Researcher: A glutamine on a helix stands out at this site, with hydrogen bonds to four residues of the starting nanobody. It belongs to the target, phosphoglycolate phosphatase from Granulosicoccus.

Target sequence: MELVAIDLDGTLVDSVKDLHQAVNTMQAALSRHISDEDDVRHWVGNGIERLVHRALTGDMLQNADAVLFEHAMVIFRQAYANVNGHYSSLYPGVRQGLEWMASLGVPMVMVTNKASAFSRPLLKHLAIDKYFAHQIGGDDVTAKKPSAEPLLLAASLCSATPQRSLLIGDSIADFQAARAAGFACIGVSYGYNHGRAVRSLDSNLAPDAVIDSFLELPAQFARLQRGWV

Starting nanobody: EVQLVESGGGLVQAGGSLRLSCAASGFPLSNSLSYWYRQAPGKEREWVAAISPNGKTHYADSVKGRFTISRDNSKNTVYLQMNSLKPEDTAVYYCNVEIVSSRRVVGEYWGQGTQVTVSS

A model of the two together, with the target as the first chain:
């Protein structure tokens, strides 16, 4: 194992409550109906711009009117900056899994589609920034996940071979990025995958394995090393 | 009112066994993720065993096959059965609990620790 790349929202951190509050501050400021937390949970995972489009249109794929979107983005960024970290917490067992991986001396890189202005303070607030050799936000790359670019950048920064590197993530965007980069991939069952259970994904979209807790990582690392010849 | 009280530590010869107990009060362990940590002199604290609310167990490689974590919900107590003890298992052992609600950690508690000393 030469590198572990790890997603943030829905993998390390349950961040939906902060995002929900920021979305509804934005909606209220625009004299629009507030969004349910379950809707925001469905929308999360493809970056802040995509989240705002989804909140404005109610559709996973449609873009909002450009003038409305630019206005909404200004409001959302301020609202989220004010609440970021306030109601966020680690998933159970995540800290222990990070401690265990750190004990192996394998470099870890946080790779998120979230902008660095929000991801860096969140990691620091939760006191897990110390585990990561590098942090790659959505604004540090030309193309976000599902592109291979963020993972190949992580591998380059750590002088790691993609074929001996691992991505841990929670969504199809993560799994596609890992496949495109030649990384092994573990999915968590508990995160944000747009309403689709990770274990039920078709084989072309699925990770190599699914875990319910970071406490399962020692067993998965042993399995991966046995498969690497 | 939340308390974790460890017991069962002591001095034992290499190859021997000890059973540690962590009695919890003020909350049910059945809704919690429970851990045994250890800290040897001059080293960082490390977890060695965990038991989840559904009873699934996890172990660090250094103790796998020798240590067994278990929980008795009726006594609200977590145990660590330590067999085939080695001098390198010498440490202060701590009980640690993460209380889980709605898939997130909402509380964390530590015991005061119990000394385990394994002589050669």
């Amino acid at each position: 194992m030469e590198l572990v790349a790890i997603d943030l929202d829905g993998t390390l951190v349950d961040s939906v409550k902060d995002l929900h509050q920021a979305v509804n501050t934005m909606q209220a400021a625009l004299s629009r109906h507030i969004s349910d937390e379950d809707d925001v949970r469905h929308w999360v995972g493809n970056g802040i711009e995509r989240l705002v489009h989804r909140a404005l249109t109610g559709d996973m794929l449609q873009n909002a009117d450009a003038v409305l979107f630019e206005h909404a983005m200004v409001i959302f960024r301020q609202a989220y900056a004010n609440v970021n970290g306030h109601y966020s917490s680690l998933y159970p067992g995540v800290r222990q899994g990070l401690e265990w991986m750190a004990s192996l001396g394998v470099p870890m890189v946080m790779v998120t589609n979230k902008a660095s202005a929000f991801s860096r303070p969140l990691l620091k607030h939760l006191a897990i920034d110390k585990y990561f050799a590098h942090q790659i936000g959505g604004d540090d790359v030309t193309a976000k996940k599902p592109s291979a670019e963020p993972l190949l950048l992580a591998a380059s920064l750590c002088s790691a071979t993609p074929q001996r590197s691992l991505l841990i993530g929670d969504s199809i965007a993560d799994f596609q990025a890992a496949r495109a980069a030649g990384f092994a991939c573990i999915g968590v069952s508990y995160g944000y995958n747009h309403g689709r259970a990770v274990r039920s994904l078709d084989s072309n979209l699925a990770p190599d394995a699914v875990i319910d807790s970071f406490l399962e990582l020692p067993a998965q690392f042993a399995r991966l090393q046995r498969g690497w010849v | 009112e939340v308390q974790l009280v460890e017991s069962g530590g002591g001095l034992v010869q290499a190859g021997g066994s000890l059973r540690l107990s962590c009695a919890a009060s003020g909350f049910p362990l059945s809704n919690s993720l429970s851990y045994w940590y250890r800290q040897a002199p001059g080293k960082e604290r490390e977890w060695v065993a965990a038991i989840s609310p559904n009873g699934k167990t996890h172990y660090a490689d250094s103790v796998k096959g020798r240590f067994t974590i278990s929980r008795d919900n009726s006594k609200n107590t977590v145990y660590l059965q330590m067999n085939s003890l080695k001098p390198e298992d010498t440490a202060v052992y701590y009980c640690n609990v993460e209380i889980v609600s709605s898939r997130r950690v909402v509380g964390e508690y530590w015991g005061q620790g119990t000394q385990v000393t394994v002589s050669s």

Modeller: That is target Gln96, which shares the site with Pro92, Leu215 and Glu216. All the structures and binding outcomes here are computed, and none is measured. Numbering runs sequentially along each chain, without an antibody scheme. Each variant is compared with the parent, the best design so far.

Researcher: What does His58 to Ile do in the binder's CDR2?

Modeller: Computed binding goes down sharply. The histidine rests against target Leu215 and Glu216 and hydrogen-bonds to the Leu215 backbone. With isoleucine the nanobody has no reliable placement, perhaps for want of the flat ring or its hydrogen bond.

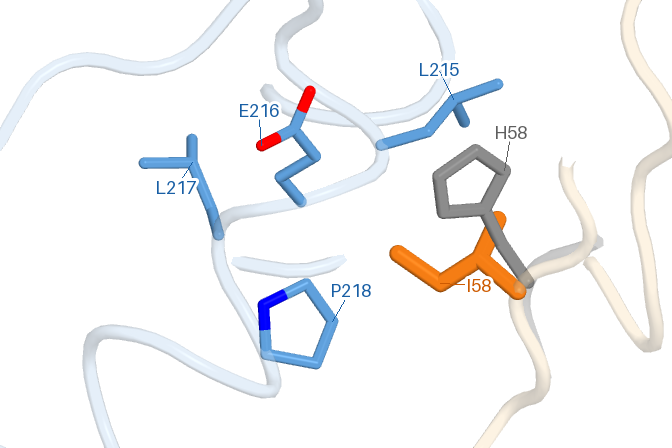
His58 to Ile is laid onto the parent's pose, with the old side chain gray, the new one orange and target residues, including Leu215 and Glu216, blue. Dashes in these pictures mark polar contacts in a single prediction; some don't hold up in repeat predictions, and the text doesn't count them.

Researcher: And Val105 to Leu, in CDR3?

Modeller: It is predicted to be harmless, with no gain, so valine stays. Valine sits against target Pro92, whereas leucine only grazes Ser89, Leu90 and Pro92. Binder Lys56 also loses its salt bridge to target Glu216, and binder Arg104 its hydrogen bond to Ser89, at no evident cost.

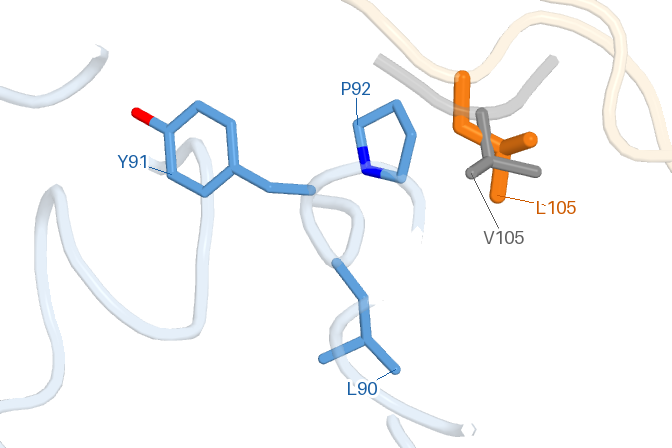
Val105 to Leu is shown with target Leu90, Tyr91 and Pro92.

Researcher: What about Lys56 to Ser, in CDR2?

Modeller: That is predicted to be very harmful. Lysine pairs with target Glu216, and the short, neutral serine leaves the binding mode uncertain. Lost charge and reach are plausible causes, though the previous variant tolerates losing the salt bridge itself.

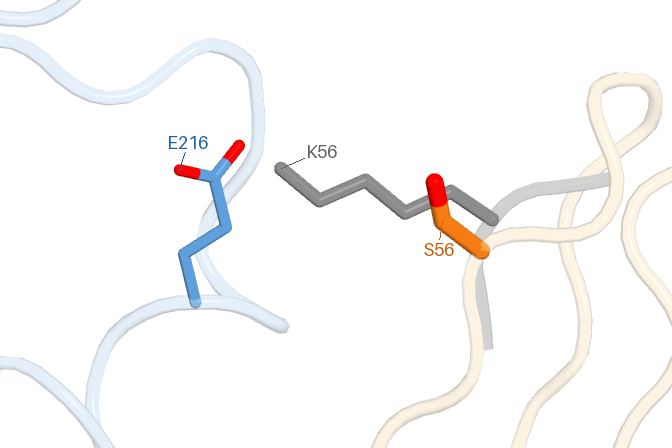
Lys56 to Ser is shown with target Glu216.

Researcher: How does Arg104 to Asn fare in CDR3?

Modeller: Computed binding goes down. Arginine lies against target Lys17, despite their shared positive charge, and hydrogen-bonds to Ser89 and the Tyr87 backbone. The variant has no dependable pose. Asparagine removes the repulsion but is probably too short for those bonds.

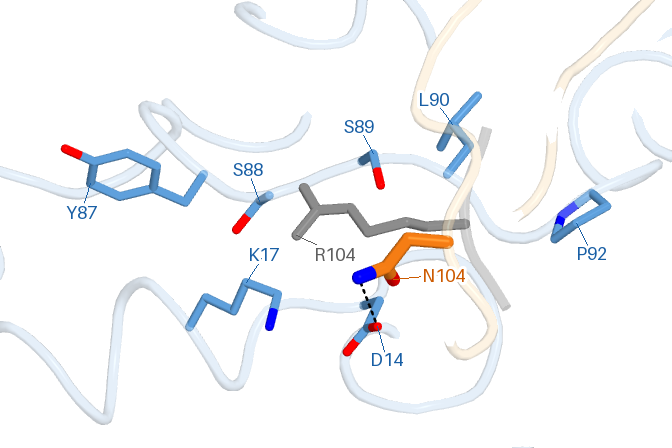
Arg104 to Asn appears among target residues including Lys17, Tyr87 and Ser89.

Researcher: In CDR1, what follows from Tyr35 to Arg?

Modeller: The substitution is predicted to be harmful. Tyrosine hydrogen-bonds to target Gln96 and fits against both Gln96 and Leu215. Arginine gives no trustworthy complex, and a flexible, charged chain may suit this partly nonpolar spot poorly.

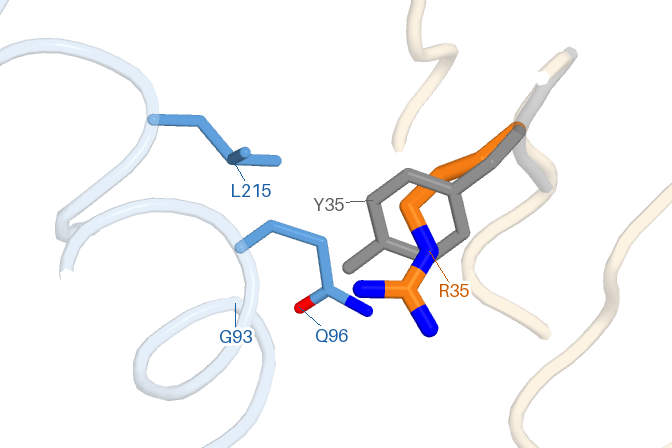
Tyr35 to Arg is laid onto the parent's pose beside target Gly93, Gln96 and Leu215.

Researcher: What does Arg104 to Lys do?

Modeller: Computed binding goes down steeply, and the pose becomes uncertain. Lysine keeps the charge but lacks the branched guanidinium group, which can donate several hydrogen bonds and likely suits target Tyr87 and Ser89. The contacts don't explain why it fares worse than asparagine.

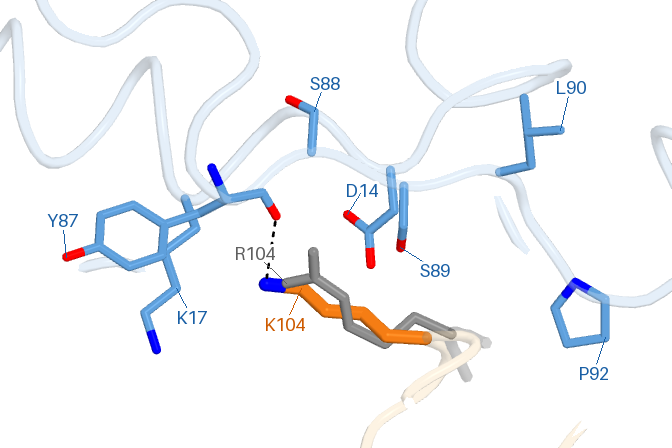
Arg104 to Lys appears among target residues including Lys17, Tyr87 and Ser89.

Researcher: And the binder's Val100 to Trp, in CDR3?

Modeller: It is predicted to be strongly harmful. Valine makes a compact nonpolar contact with target Pro92. With tryptophan no convincing arrangement emerges, which suggests too little room for its double ring.

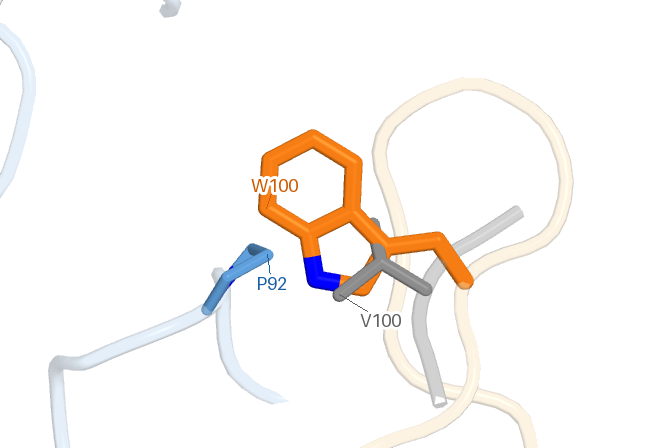
Val100 to Trp is shown with target Pro92.

Researcher: How about Tyr35 to Glu?

Modeller: Computed binding goes far down, with no reliable pose. Glutamate could in principle accept a hydrogen bond from target Gln96, but it offers Leu215 a charge in place of a ring, probably a poor exchange.

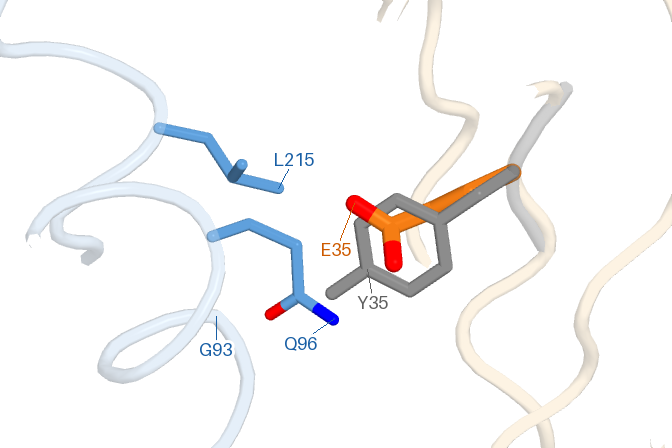
Tyr35 to Glu is laid onto the parent's pose beside target Gly93, Gln96 and Leu215.

Researcher: What happens with Val100 to Ile?

Modeller: Computed binding is essentially unchanged, and the parent keeps valine. Isoleucine meets target Pro92 as valine does. The position seems to accept one extra carbon, though not tryptophan's bulk.

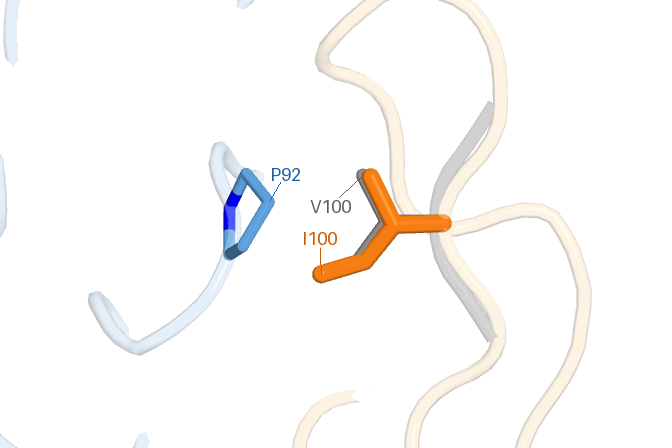
Val100 to Ile is shown with target Pro92.

Researcher: And Lys56 to Tyr?

Modeller: This variant is predicted to be very harmful. Tyrosine cannot form lysine's salt bridge with target Glu216, and the nanobody's placement is doubtful. Both a small and a large neutral replacement do badly, so the positive charge likely matters.

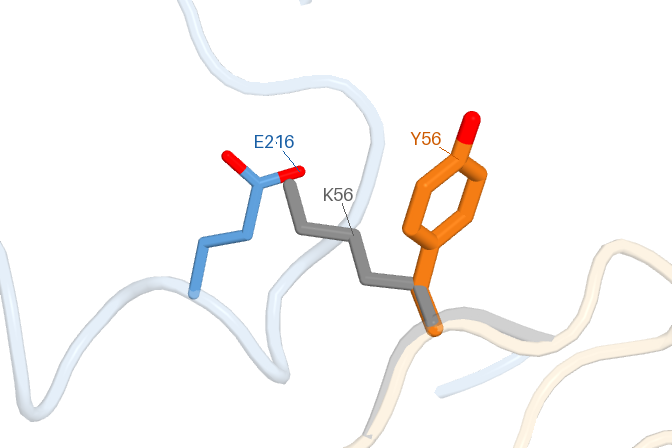
Lys56 to Tyr is laid onto the parent's pose beside target Glu216.

Researcher: What about His58 to Phe?

Modeller: Computed binding goes up, and this variant becomes the parent. Phenylalanine still lies against target Leu215 and Glu216 but gives up the hydrogen bond to the Leu215 backbone. Together with the isoleucine result, that suggests the flat ring matters more than the bond.

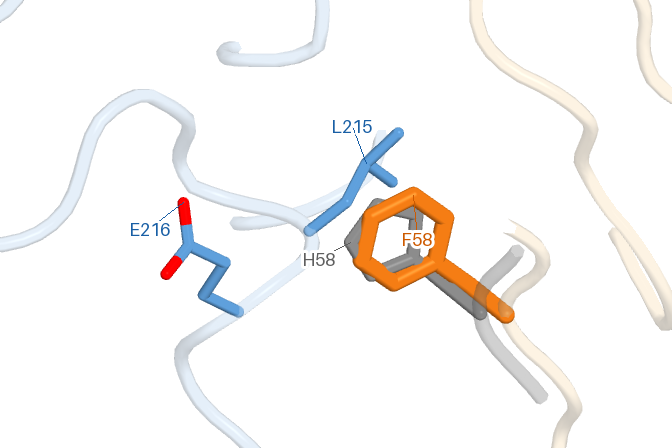
His58 to Phe is shown with target Leu215 and Glu216.

Researcher: How does Ser52 to Glu fare in CDR2?

Modeller: It is predicted to be helpful and is carried forward with Phe58. Serine has no consistent target contact, and glutamate only brushes target Ser213. Elsewhere, binder Tyr37 settles against target Glu99, and binder Val105 gains a backbone-to-backbone hydrogen bond with target Leu90. The benefit may therefore be indirect, through a small shift in seating.

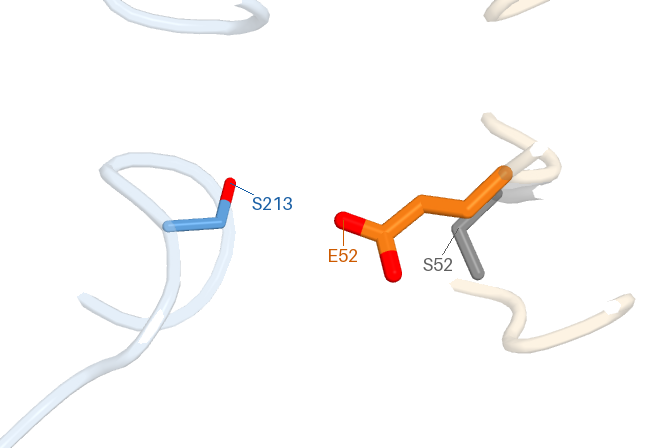
Ser52 to Glu is shown with target Ser213.

Researcher: What does Leu33 to Val do in CDR1?

Modeller: Computed binding goes up, so Val33 joins the parent. Leucine presses on target Pro92 and Leu215, which valine scarcely reaches. Binder Tyr35 gains a hydrogen bond to the target's Gly93 backbone and binder Arg104 gains contact with Asp14, while binder Glu98 loses its bond to Gln96. A smaller side chain may let other residues settle closer.

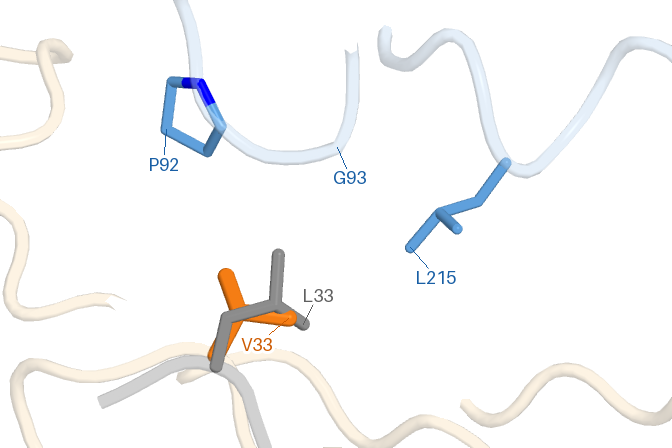
Leu33 to Val is shown with target Pro92, Gly93 and Leu215.

Researcher: And Val105 to Ile?

Modeller: The substitution is predicted to be harmless but brings no advance, so it is not kept. In this parent, valine contacts target Pro92 while its backbone hydrogen-bonds to Ser89 and Leu90. Isoleucine lacks those bonds but lies along Leu90, Tyr91 and Pro92, and binder Glu98 regains its bond to target Gln96. The changes appear to cancel.

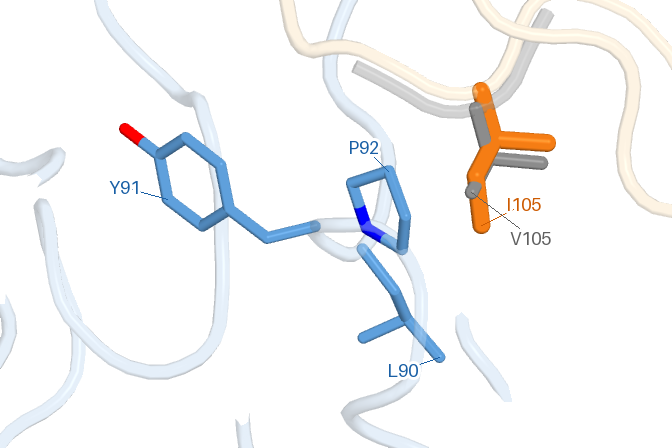
Val105 to Ile is shown with target Leu90, Tyr91 and Pro92.

Researcher: What happens with Phe58 to Ile?

Modeller: Computed binding goes down a long way. Isoleucine keeps contact with target Leu215 but loses Glu216, and binder Tyr35 loses its bond to the target's Gly93 backbone. Hydrophobicity alone apparently cannot replace the ring's broad face.

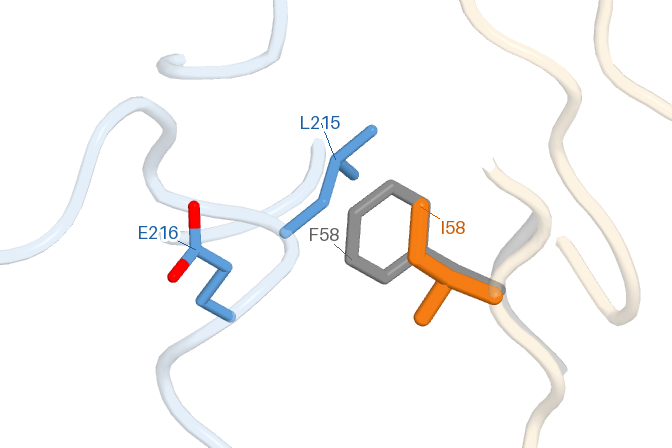
Phe58 to Ile is shown with target Leu215 and Glu216.

Researcher: How about Tyr35 to Gln?

Modeller: It is predicted to be severely harmful. Tyrosine now hydrogen-bonds to target Gly93 and Gln96 while resting on Gln96 and Leu215. Glutamine can form hydrogen bonds too, yet yields no dependable complex. As with arginine and glutamate, the missing ring is a likely cause.

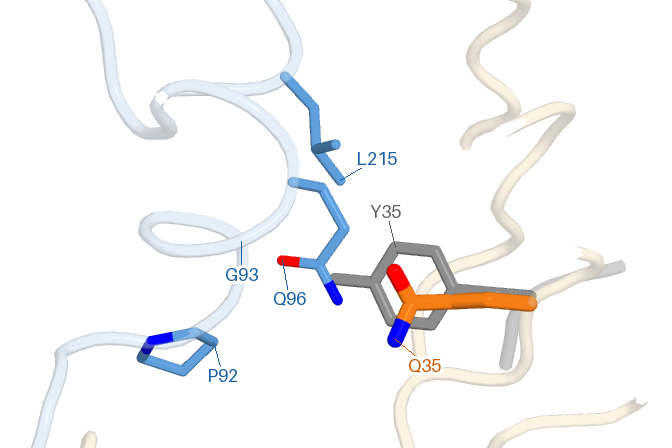
Tyr35 to Gln is shown with target Pro92, Gly93, Gln96 and Leu215.

Researcher: And Phe58 to Arg?

Modeller: Computed binding goes down sharply. Arginine keeps contact with target Leu215 and Glu216 and adds a salt bridge to Glu216, while binder Glu98 regains its bond to Gln96. However, hydrogen bonds disappear from binder Trp47 to the target's Gln96 backbone and from binder Arg104 to Ser89. The new charge pair seemingly cannot repay those losses and that of the ring.

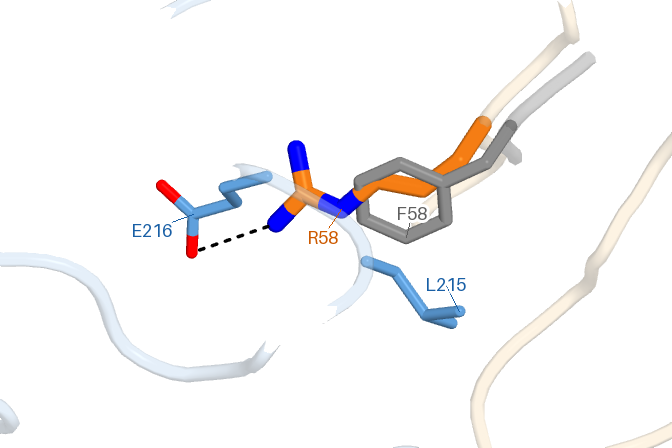
Phe58 to Arg is shown with target Leu215 and Glu216.

Researcher: Which design is best overall?

Modeller: The one combining His58 to Phe, Ser52 to Glu and Leu33 to Val. Its computed binding is far above the starting design's, and its interface is modelled with confidence.

Final nanobody: EVQLVESGGGLVQAGGSLRLSCAASGFPLSNSVSYWYRQAPGKEREWVAAIEPNGKTFYADSVKGRFTISRDNSKNTVYLQMNSLKPEDTAVYYCNVEIVSSRRVVGEYWGQGTQVTVSS

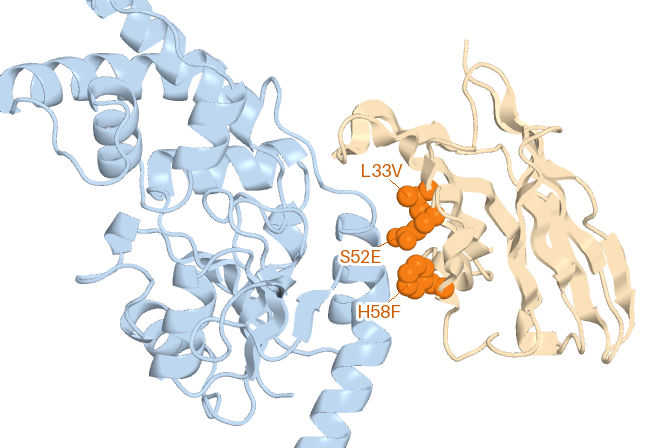
The final complex shows the target in pale blue and the binder in pale orange, with the substituted Val33, Glu52 and Phe58 side chains as orange spheres.

Researcher: What does this target want from a binder?

Modeller: The predictions favor aromatic side chains around target Gln96 and Leu215: tyrosine at binder position 35, for packing and hydrogen bonds, and phenylalanine at 58. The binder's framework Tyr37 and Trp47 also engage Gln96, and its Glu98 bonds to the Gly93 backbone, though no variant tests these three.

On either side, they favor binder Lys56 opposite target Glu216, and binder Arg104, which in the final model forms a salt bridge with target Asp14 and hydrogen bonds with Tyr87 and Ser89. Target Pro92 suits modest aliphatic residues at binder positions 100 and 105. Valine at 33 and glutamate at 52 are favored despite little direct contact.

They argue against nonaromatic residues at 35 or 58, neutral ones at 56, tryptophan's bulk at 100, and replacing Arg104, even with lysine.